Designing a nanobody against an Asticcacaulis STAS/SEC14 domain-containing protein

Target sequence: MPRPLRLSHLIDTDNNLLIVTARGDYTSEGFVDALIDLYQKIEKPWLYDRILDMRSAQGVVELSDLMRAAAWLTQAAGTPPPPRRRLALISNDPFDRARLNALGDAFPKAFIQLFDRRDEAIEWLASSQP

Starting nanobody, numbered sequentially along its chain: QVQLQESGGGLVQAGGSLRLSCAASGRTDGIYDVGWFRQAPGKEREFVAAVFLSFGIPYNADSVKGRFTISRDNAKNTVSLQMNSLKPEDTAVYYCAALTKDRDVGVYRSYWGQGTQVTVSS

The two are predicted to dock like this:
């Protein structure tokens, strides 16, 4: 029996982070729909680096759906566009890191990366990379 | 719901070759991704190679690129890993893994085989 998808969030203003935690079972489209709904409840969500912690959830997020969420943030931010912020995904799916790596240069690794652990994600987001 | 059984492991001299096979049985119609991982003594399990349904081409970890080839035979519900130019560093238990997606409800589940030992002697 699929568990309903639930998203919760925490804003860490000291580190300019929005941390989203997912629980339950999800389809790729359903996850991104829920993520966009969450963003609409947050003031200026495009201003934060973001962590999506997926370790308590089961599913796969396809690149096309992730890009739909990114497009929503860009459109909601308006003009002039703000500096692009980074997204860290944390996942227990054994194939997620390999799937990201298989995209190669088609995916801007400077802005989206996948991690097994939260401390790795925080370390990456704290780095001075563009 | 899905059972995975590896075969083909063993002892081989450095520079040699082995072919691992993974047979899937049970409810195999929902297999989304399938691949190989390995775990050497004292190390964390690491990715080796996979076939991803979403883009359909094989992908290998950098450490085995050019030496290992994954292939999938859908008629036999098997996935194979051809391992050439083997090195002592390839010594590990090799695991077949599959990610399934239920077509009706969309639930994803991971399944793992029991593992097969590969030992590469120098």
């Amino acid at each position: 029996m699929p568990r309903p998808l639930r998203l919760s969030h925490l804003i860490d203003t000291d580190n300019n982070l929005l941390i989203v935690t997912a629980r339950g079972d999800y389809t790729s489209e359903g996850f991104v729909d829920a993520l966009i709904d969450l963003y609409q409840k947050i003031e200026k969500p495009w201003l934060y680096d973001r962590i999506l912690d997926m370790r308590s959830a089961q599913g796969v997020v396809e690149l096309s759906d992730l890009m739909r969420a990114a497009a929503w943030l860009t459109q909601a931010a308006g003009t002039p566009p703000p500096p692009r912020r980074r997204l860290a995904l944390i996942s227990n799916d054994p194939f997620d890191r390999a799937r990201l790596n298989a995209l190669g240069d088609a995916f801007p690794k400077a802005f989206i990366q996948l991690f097994d652990r939260r401390d790795e994600a925080i370390e990456w987001l704290a780095s001075s990379q563009p | 719901q899905v059972q995975l059984q590896e075969s083909g492991g063993g002892l081989v001299q450095a520079g040699g070759s082995l072919r691992l096979s993974c047979a899937a049985s049970g409810r195999t119609d929902g297999i989304y991704d399938v691949g190989w991982f390995r775990q050497a003594p004292g190390k964390e399990r690491e990715f080796v190679a996979a076939v991803f349904l979403s883009f359909g081409i094989p992908y290998n970890a950098d450490s085995v690129k050019g030496r290992f080839t994954i292939s999938r035979d859908n008629a036999k519900n098997t996935v194979s890993l051809q391992m050439n130019s083997l090195k002592p560093e390839d010594t590990a238990v090799y695991y077949c893994a599959a990610l399934t997606k239920d077509r009706d409800v969309g639930v994803y589940r991971s399944y793992w085989g029991q593992g097969t030992q590969v030992t590469v002697s120098s």

Nothing was tested in the laboratory, so all structures and effects on binding are predictions.

1. What do A50P, F52Y and Y59E, all in CDR2, do to the starting design? They are predicted to weaken binding. A50 touched the target's F95, F52 lay against its F95, A98 and R99, and Y59 met its N101 and A102. No replacement keeps a lasting contact, and the pose shifts. Losing this largely nonpolar cover probably outweighs a new salt bridge from binder R109 to target D25. The starting design remains the current lead.

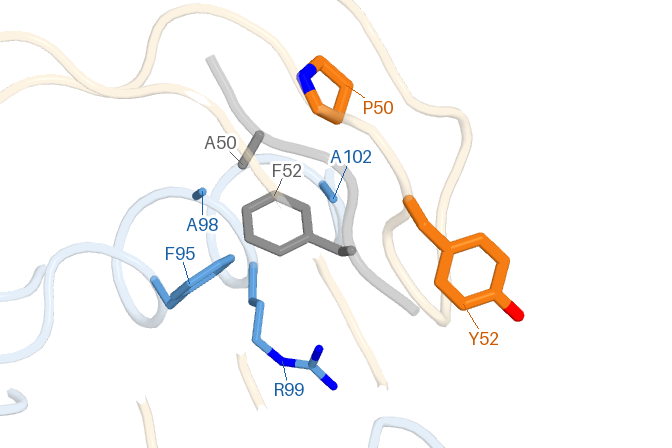
F52Y and A50P near target F95, A98, R99 and A102, with old side chains gray, new ones orange and target residues blue. In every panel, a dashed line is a polar contact in that particular model; the description keeps to bonds found in a majority of the models.

2. How do F55L in CDR2 and V107I in CDR3 fare? The variant is a better predicted binder and becomes the current lead. Position 55 trades the target's R99 and A102 for L103, a natural partner for leucine. The longer I107 keeps target P2 and also reaches D25 and Y26. Closer packing at either site could explain the gain.

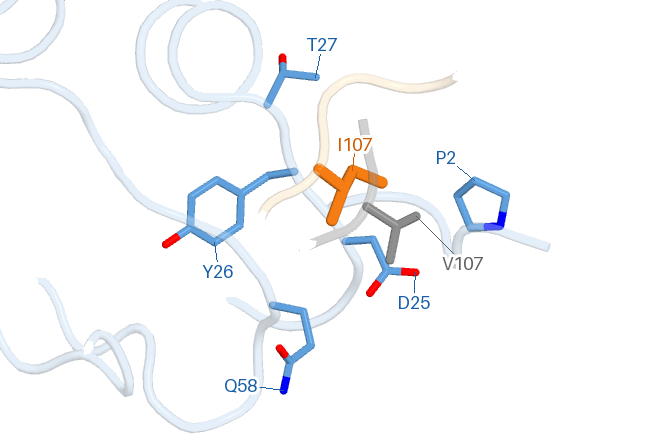
V107I with target P2, D25, Y26, T27 and Q58.

3. What follows from F52M in CDR2 and Y108F in CDR3? The pair is computed to be unfavorable and is dropped. Methionine leaves the target's F95, A98, R99 and A102 for L103, suggesting that a flexible chain substitutes poorly for the flat ring. F108 stays against target V60 and gains a backbone hydrogen bond to Q58, but loses G59 and, lacking a hydroxyl, the bond to E62.

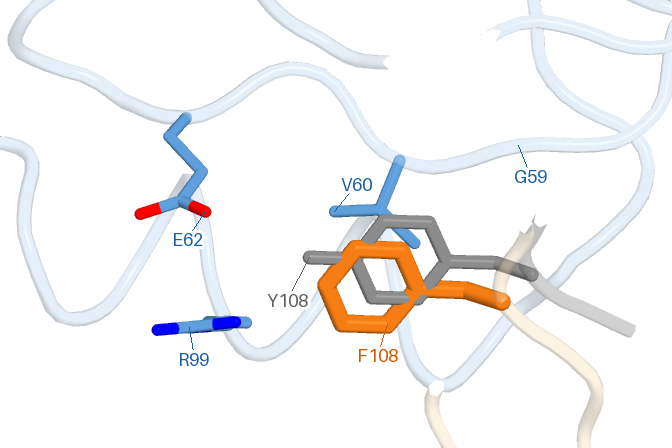
Y108F with target G59, V60, E62 and R99.

4. What about D33Y in CDR1 with A97F and R109W in CDR3? They are predicted to impair binding severely and are discarded. The variant cannot be placed reliably on the target. D33 and R109 had formed salt bridges with target R99 and D25, which aromatic rings cannot replace. D33 and A97 also touched target F95, where added bulk may not fit.

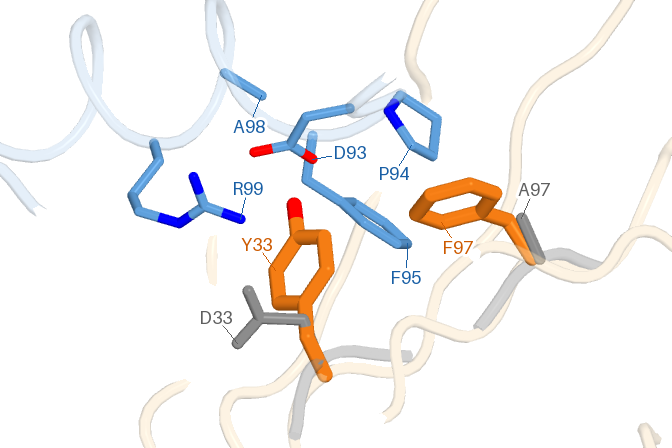
D33Y and A97F laid onto the earlier pose, near target D93, P94, F95, A98 and R99.

5. How does the current lead respond to G35L in CDR1 and A50W in CDR2? The result is a far poorer predicted binder and is set aside. No trustworthy binding arrangement emerges. G35 grazed the target's F95 and A50 rested against it, so these small residues plausibly leave room for its ring.

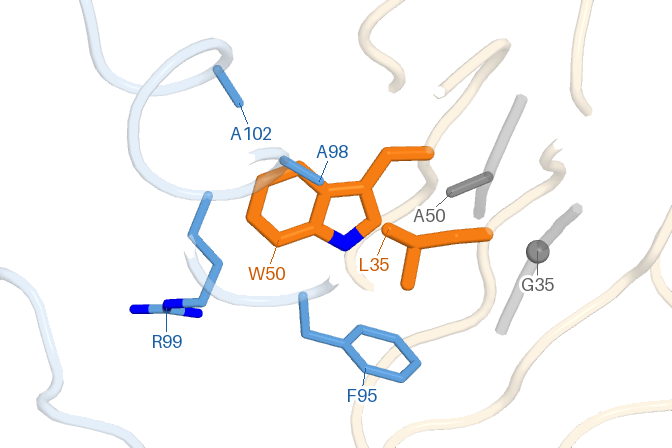
A50W and G35L near target F95, A98, R99 and A102.

6. What is the effect of L55H in CDR2 and Y108Q in CDR3? Together they are predicted to be harmful, so neither is kept. Histidine still meets target L103, though it is a more polar partner. Q108 retains target V60 and bonds to Q58 through the backbone, but gives up G59 and E62. Binder A50 and S110 also part from target F95 and P94.

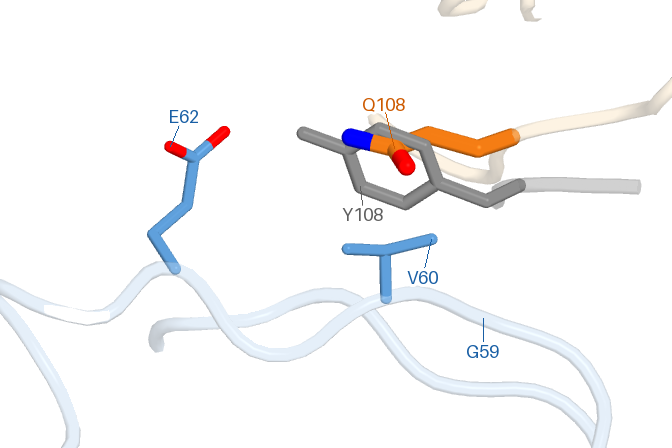
Y108Q with target G59, V60 and E62.

7. Where do V34S in CDR1 and Y108D in CDR3 leave the design? They are predicted to weaken binding and are not retained. Position 34 only brushes target F95 either way. D108 keeps V60 and forms backbone-mediated hydrogen bonds with it and Q58, but loses G59 and E62, while binder D33 slips off F95. An acid may be unwelcome between the target's nonpolar V60 and acidic E62.

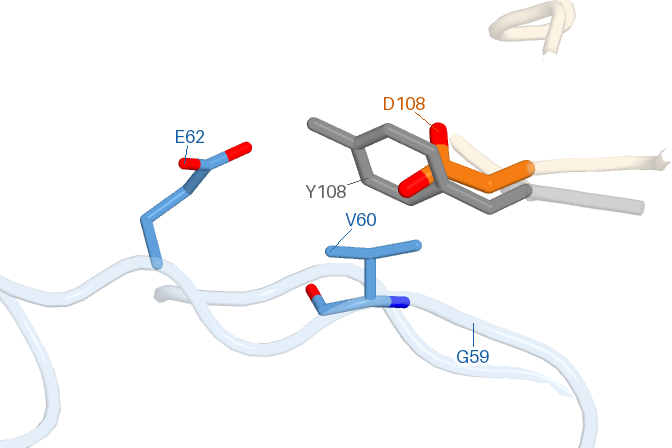
Y108D with target G59, V60 and E62.

8. What happens with F52Q in CDR2 and G106S in CDR3? This combination is computed to be unfavorable, and the current lead stands. Serine turns a glancing contact with target T27 into a firmer one, but glutamine lets go of the helical patch that F52 covered. The pose moves, and binder D33 loses its salt bridge to target R99. The missing ring is the likelier cause.

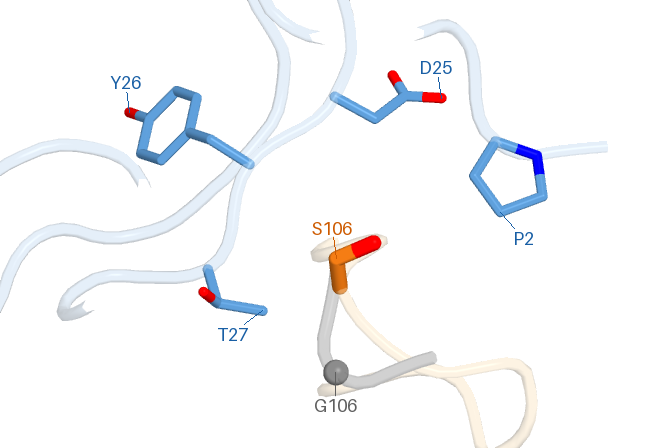
G106S with target P2, D25, Y26 and T27.

9. What do L99R and Y108I, both in CDR3, bring? They are predicted to improve binding and are carried forward. The binder's new R99 keeps leucine's contacts with target V60 and F95 and adds salt bridges to D93 and D96. These acids probably offset the like charge of the target's own R99 nearby. Binder S54 and S110 gain hydrogen bonds to target R99 and D93. I108 shows the same contacts as F108 and Q108 did, which points to arginine, although neither change was tested alone.

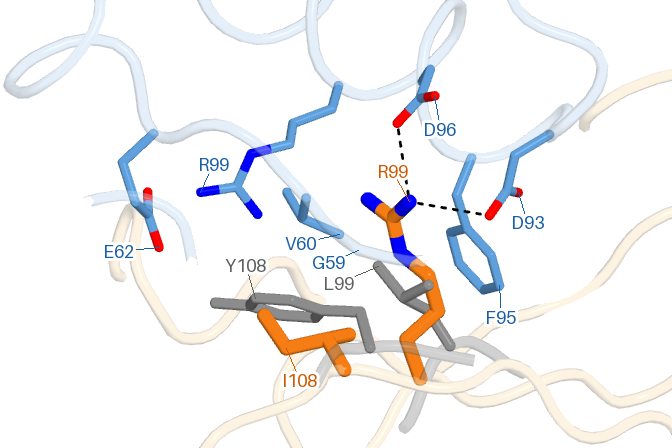
L99R and Y108I with target G59, V60, E62, D93, F95, D96 and R99.

10. How do D29H in CDR1 and V105T in CDR3 compare? They are predicted to be helpful and join the current lead. Position 29 has no persistent target contact before or after, and threonine touches target P2 as the similarly shaped valine did. The contacts do not explain the gain.

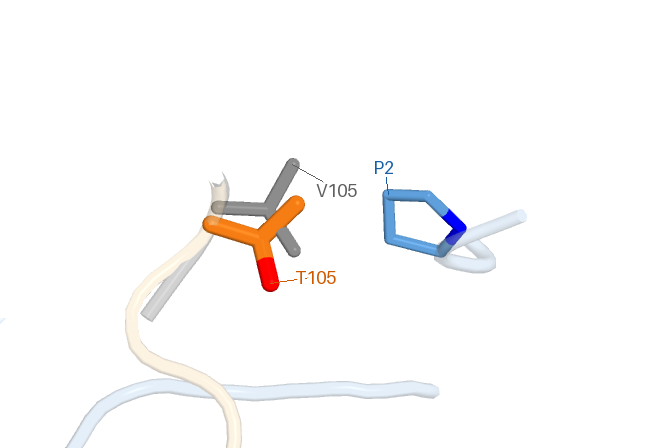
V105T beside target P2.

11. What comes of L53V in CDR2 with T100L and D104T in CDR3? The set is predicted to strengthen binding and is kept. None of these positions holds a contact with the target, before or after. Binder Y32 now also rests against target E62, so an indirect adjustment of the loops is possible, but the cause is unclear.

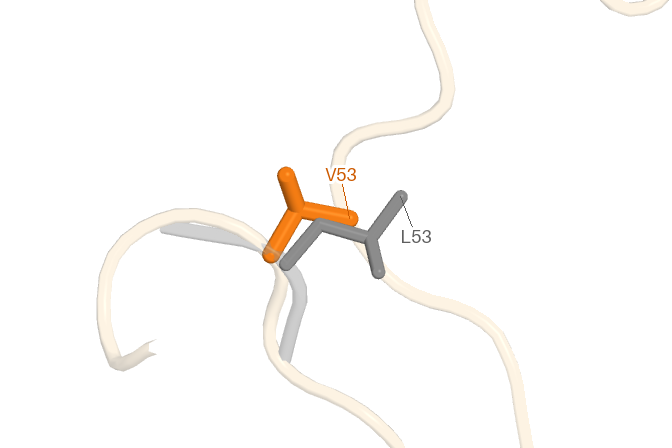
L53V, with no target residue close enough to draw.

12. What do R103S and I108V in CDR3 do? They are predicted to be harmless but bring no gain, so the current lead stays. Position 103 remains out of steady contact. Valine preserves isoleucine's contact with target V60 and backbone bond to Q58, suggesting that a smaller branched side chain suffices.

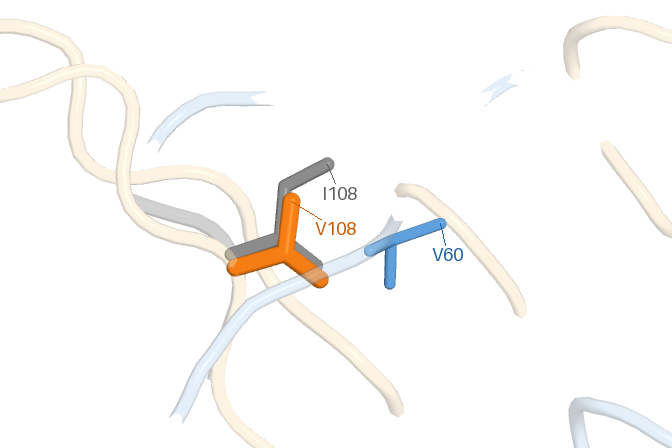
I108V beside target V60.

13. What about I31L in CDR1, P58S in CDR2 and D102N in CDR3? These are predicted to leave binding about the same and are not adopted. Neither old nor new side chains engage the target consistently. Binder I57 picks up target A102, with no evident benefit.

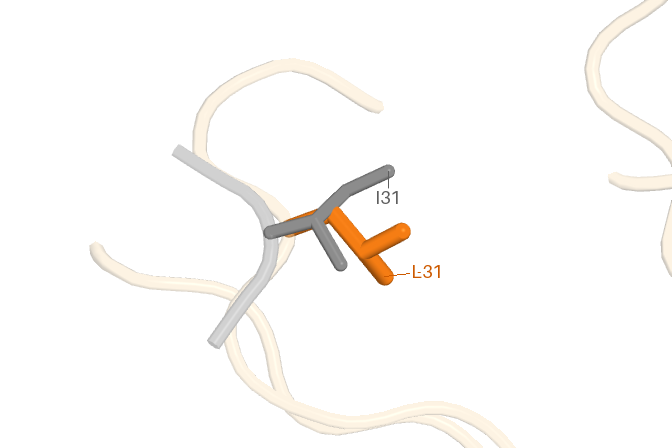
I31L, with no target residue within drawing range.

14. How do F52E in CDR2 and R99H in CDR3 turn out? They are predicted to be very harmful and are rejected. Glutamate abandons the target's A98, R99 and A102. The shorter, mostly neutral histidine keeps target V60 and F95, but offers only a hydrogen bond to D93 in place of the salt bridges to D93 and D96. Lost packing and lost charge pairing may both contribute.

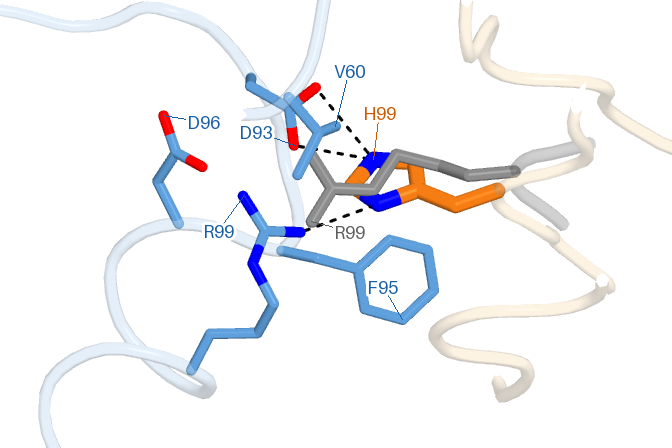
Binder R99H with target V60, D93, F95, D96 and R99.

15. What results from V34Y in CDR1 with I107S and R109V in CDR3? They give a much poorer predicted binder, which is dropped. Y34 still only skims target F95. The small, polar S107 leaves target D25 and Y26 for Q58, and V109 keeps Q58 but cannot form a salt bridge with D25. A looser hold on this target loop is a plausible cause.

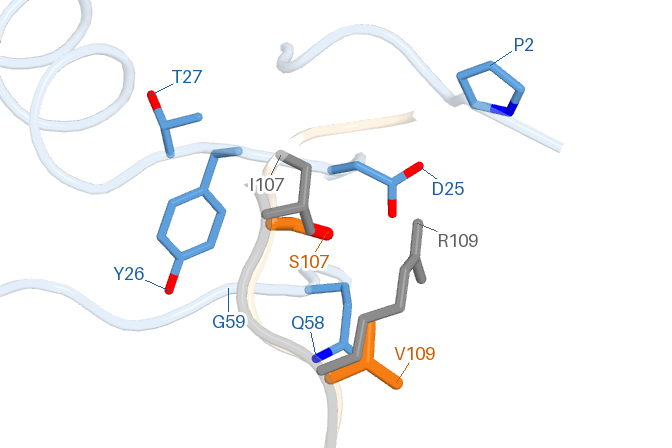
I107S and R109V with target P2, D25, Y26, T27, Q58 and G59.

16. What is the effect of Y59L in CDR2 with A97R and R99K in CDR3? They are computed to be strongly unfavorable, leaving the current lead in place. Leucine keeps target A102 but loses N101. R97 adds target P94 and a salt bridge to D93, yet puts a long, charged chain beside F95. K99 pairs with D93 but misses D96, perhaps because it lacks arginine's broad charged group.

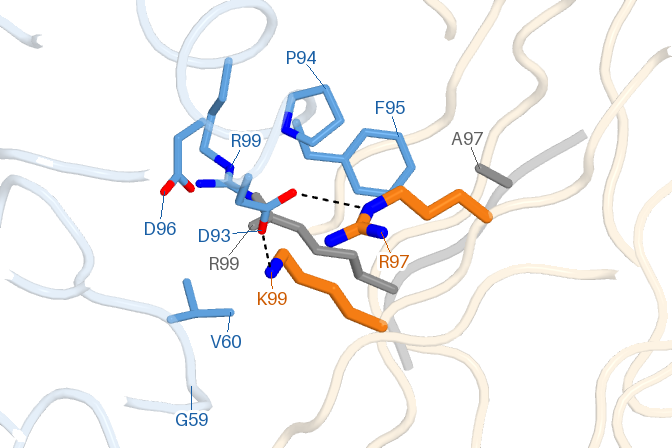
Binder R99K and A97R with target G59, V60, D93, P94, F95, D96 and R99.

17. What happens with D33F in CDR1 and L55F in CDR2? They are predicted to impair binding greatly and are not kept. No dependable pose is found. L55 had touched target L103, while D33 touched F95 and paired with target R99. Since the starting design accommodated F55, replacing the aspartate is the stronger suspect.

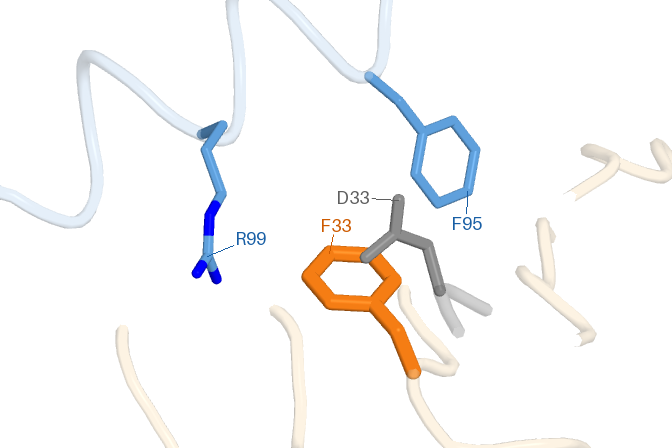
D33F near target F95 and R99.

18. How do Y32H in CDR1 and A97W and A98W in CDR3 fare? They are predicted to weaken binding sharply and are discarded. H32 keeps the hydrogen bond to target E62 but loses tyrosine's packing against V60, E62 and R99. W97 still touches target F95, whereas W98 loses alanine's faint contact with it. Binder S110 no longer bonds to target D93, possibly because the added bulk displaces CDR3.

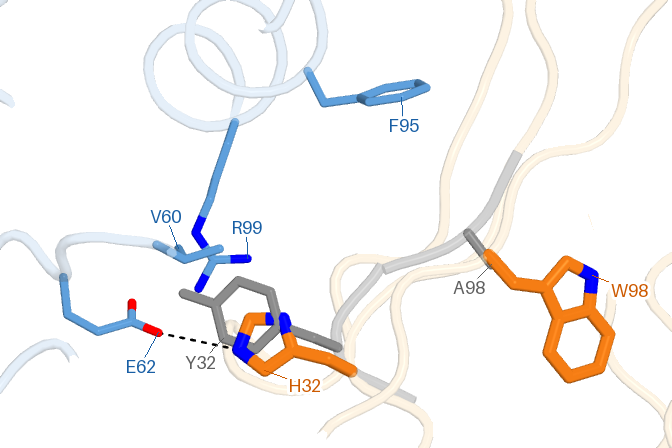
Y32H and A98W with target V60, E62, F95 and R99.

The best design overall comes from round 11 and carries D29H, L53V, F55L, L99R, T100L, D104T, V105T, V107I and Y108I. It is a far better predicted binder than the start, with a confidently modelled interface.

Final sequence: QVQLQESGGGLVQAGGSLRLSCAASGRTHGIYDVGWFRQAPGKEREFVAAVFVSLGIPYNADSVKGRFTISRDNAKNTVSLQMNSLKPEDTAVYYCAARLKDRTTGIIRSYWGQGTQVTVSS

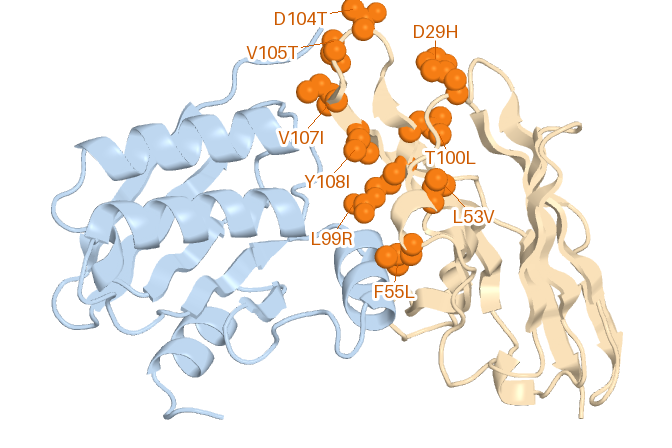
The final complex, with the target pale blue, the binder pale orange and side chains that differ from the start as orange spheres.

The predictions favor nonpolar cover for the target's helical patch. Binder framework residues F37, F47 and W112 and a small A97 cover P94, F95 and A98, while F52, L55 and Y59 extend along the helix to L103. They also favor matched charges: binder D33 with target R99, binder R99 with D93 and D96, and binder R109 with D25. On the target's loops, Y32 suits V60 and E62, I107 suits D25 and Y26, and isoleucine or valine at 108 suits V60.

Since changes came in groups, individual roles remain inferred. The predictions argue against replacing F52, removing those charges, or crowding target F95 with bulky side chains at binder positions 33, 35, 50 and 97.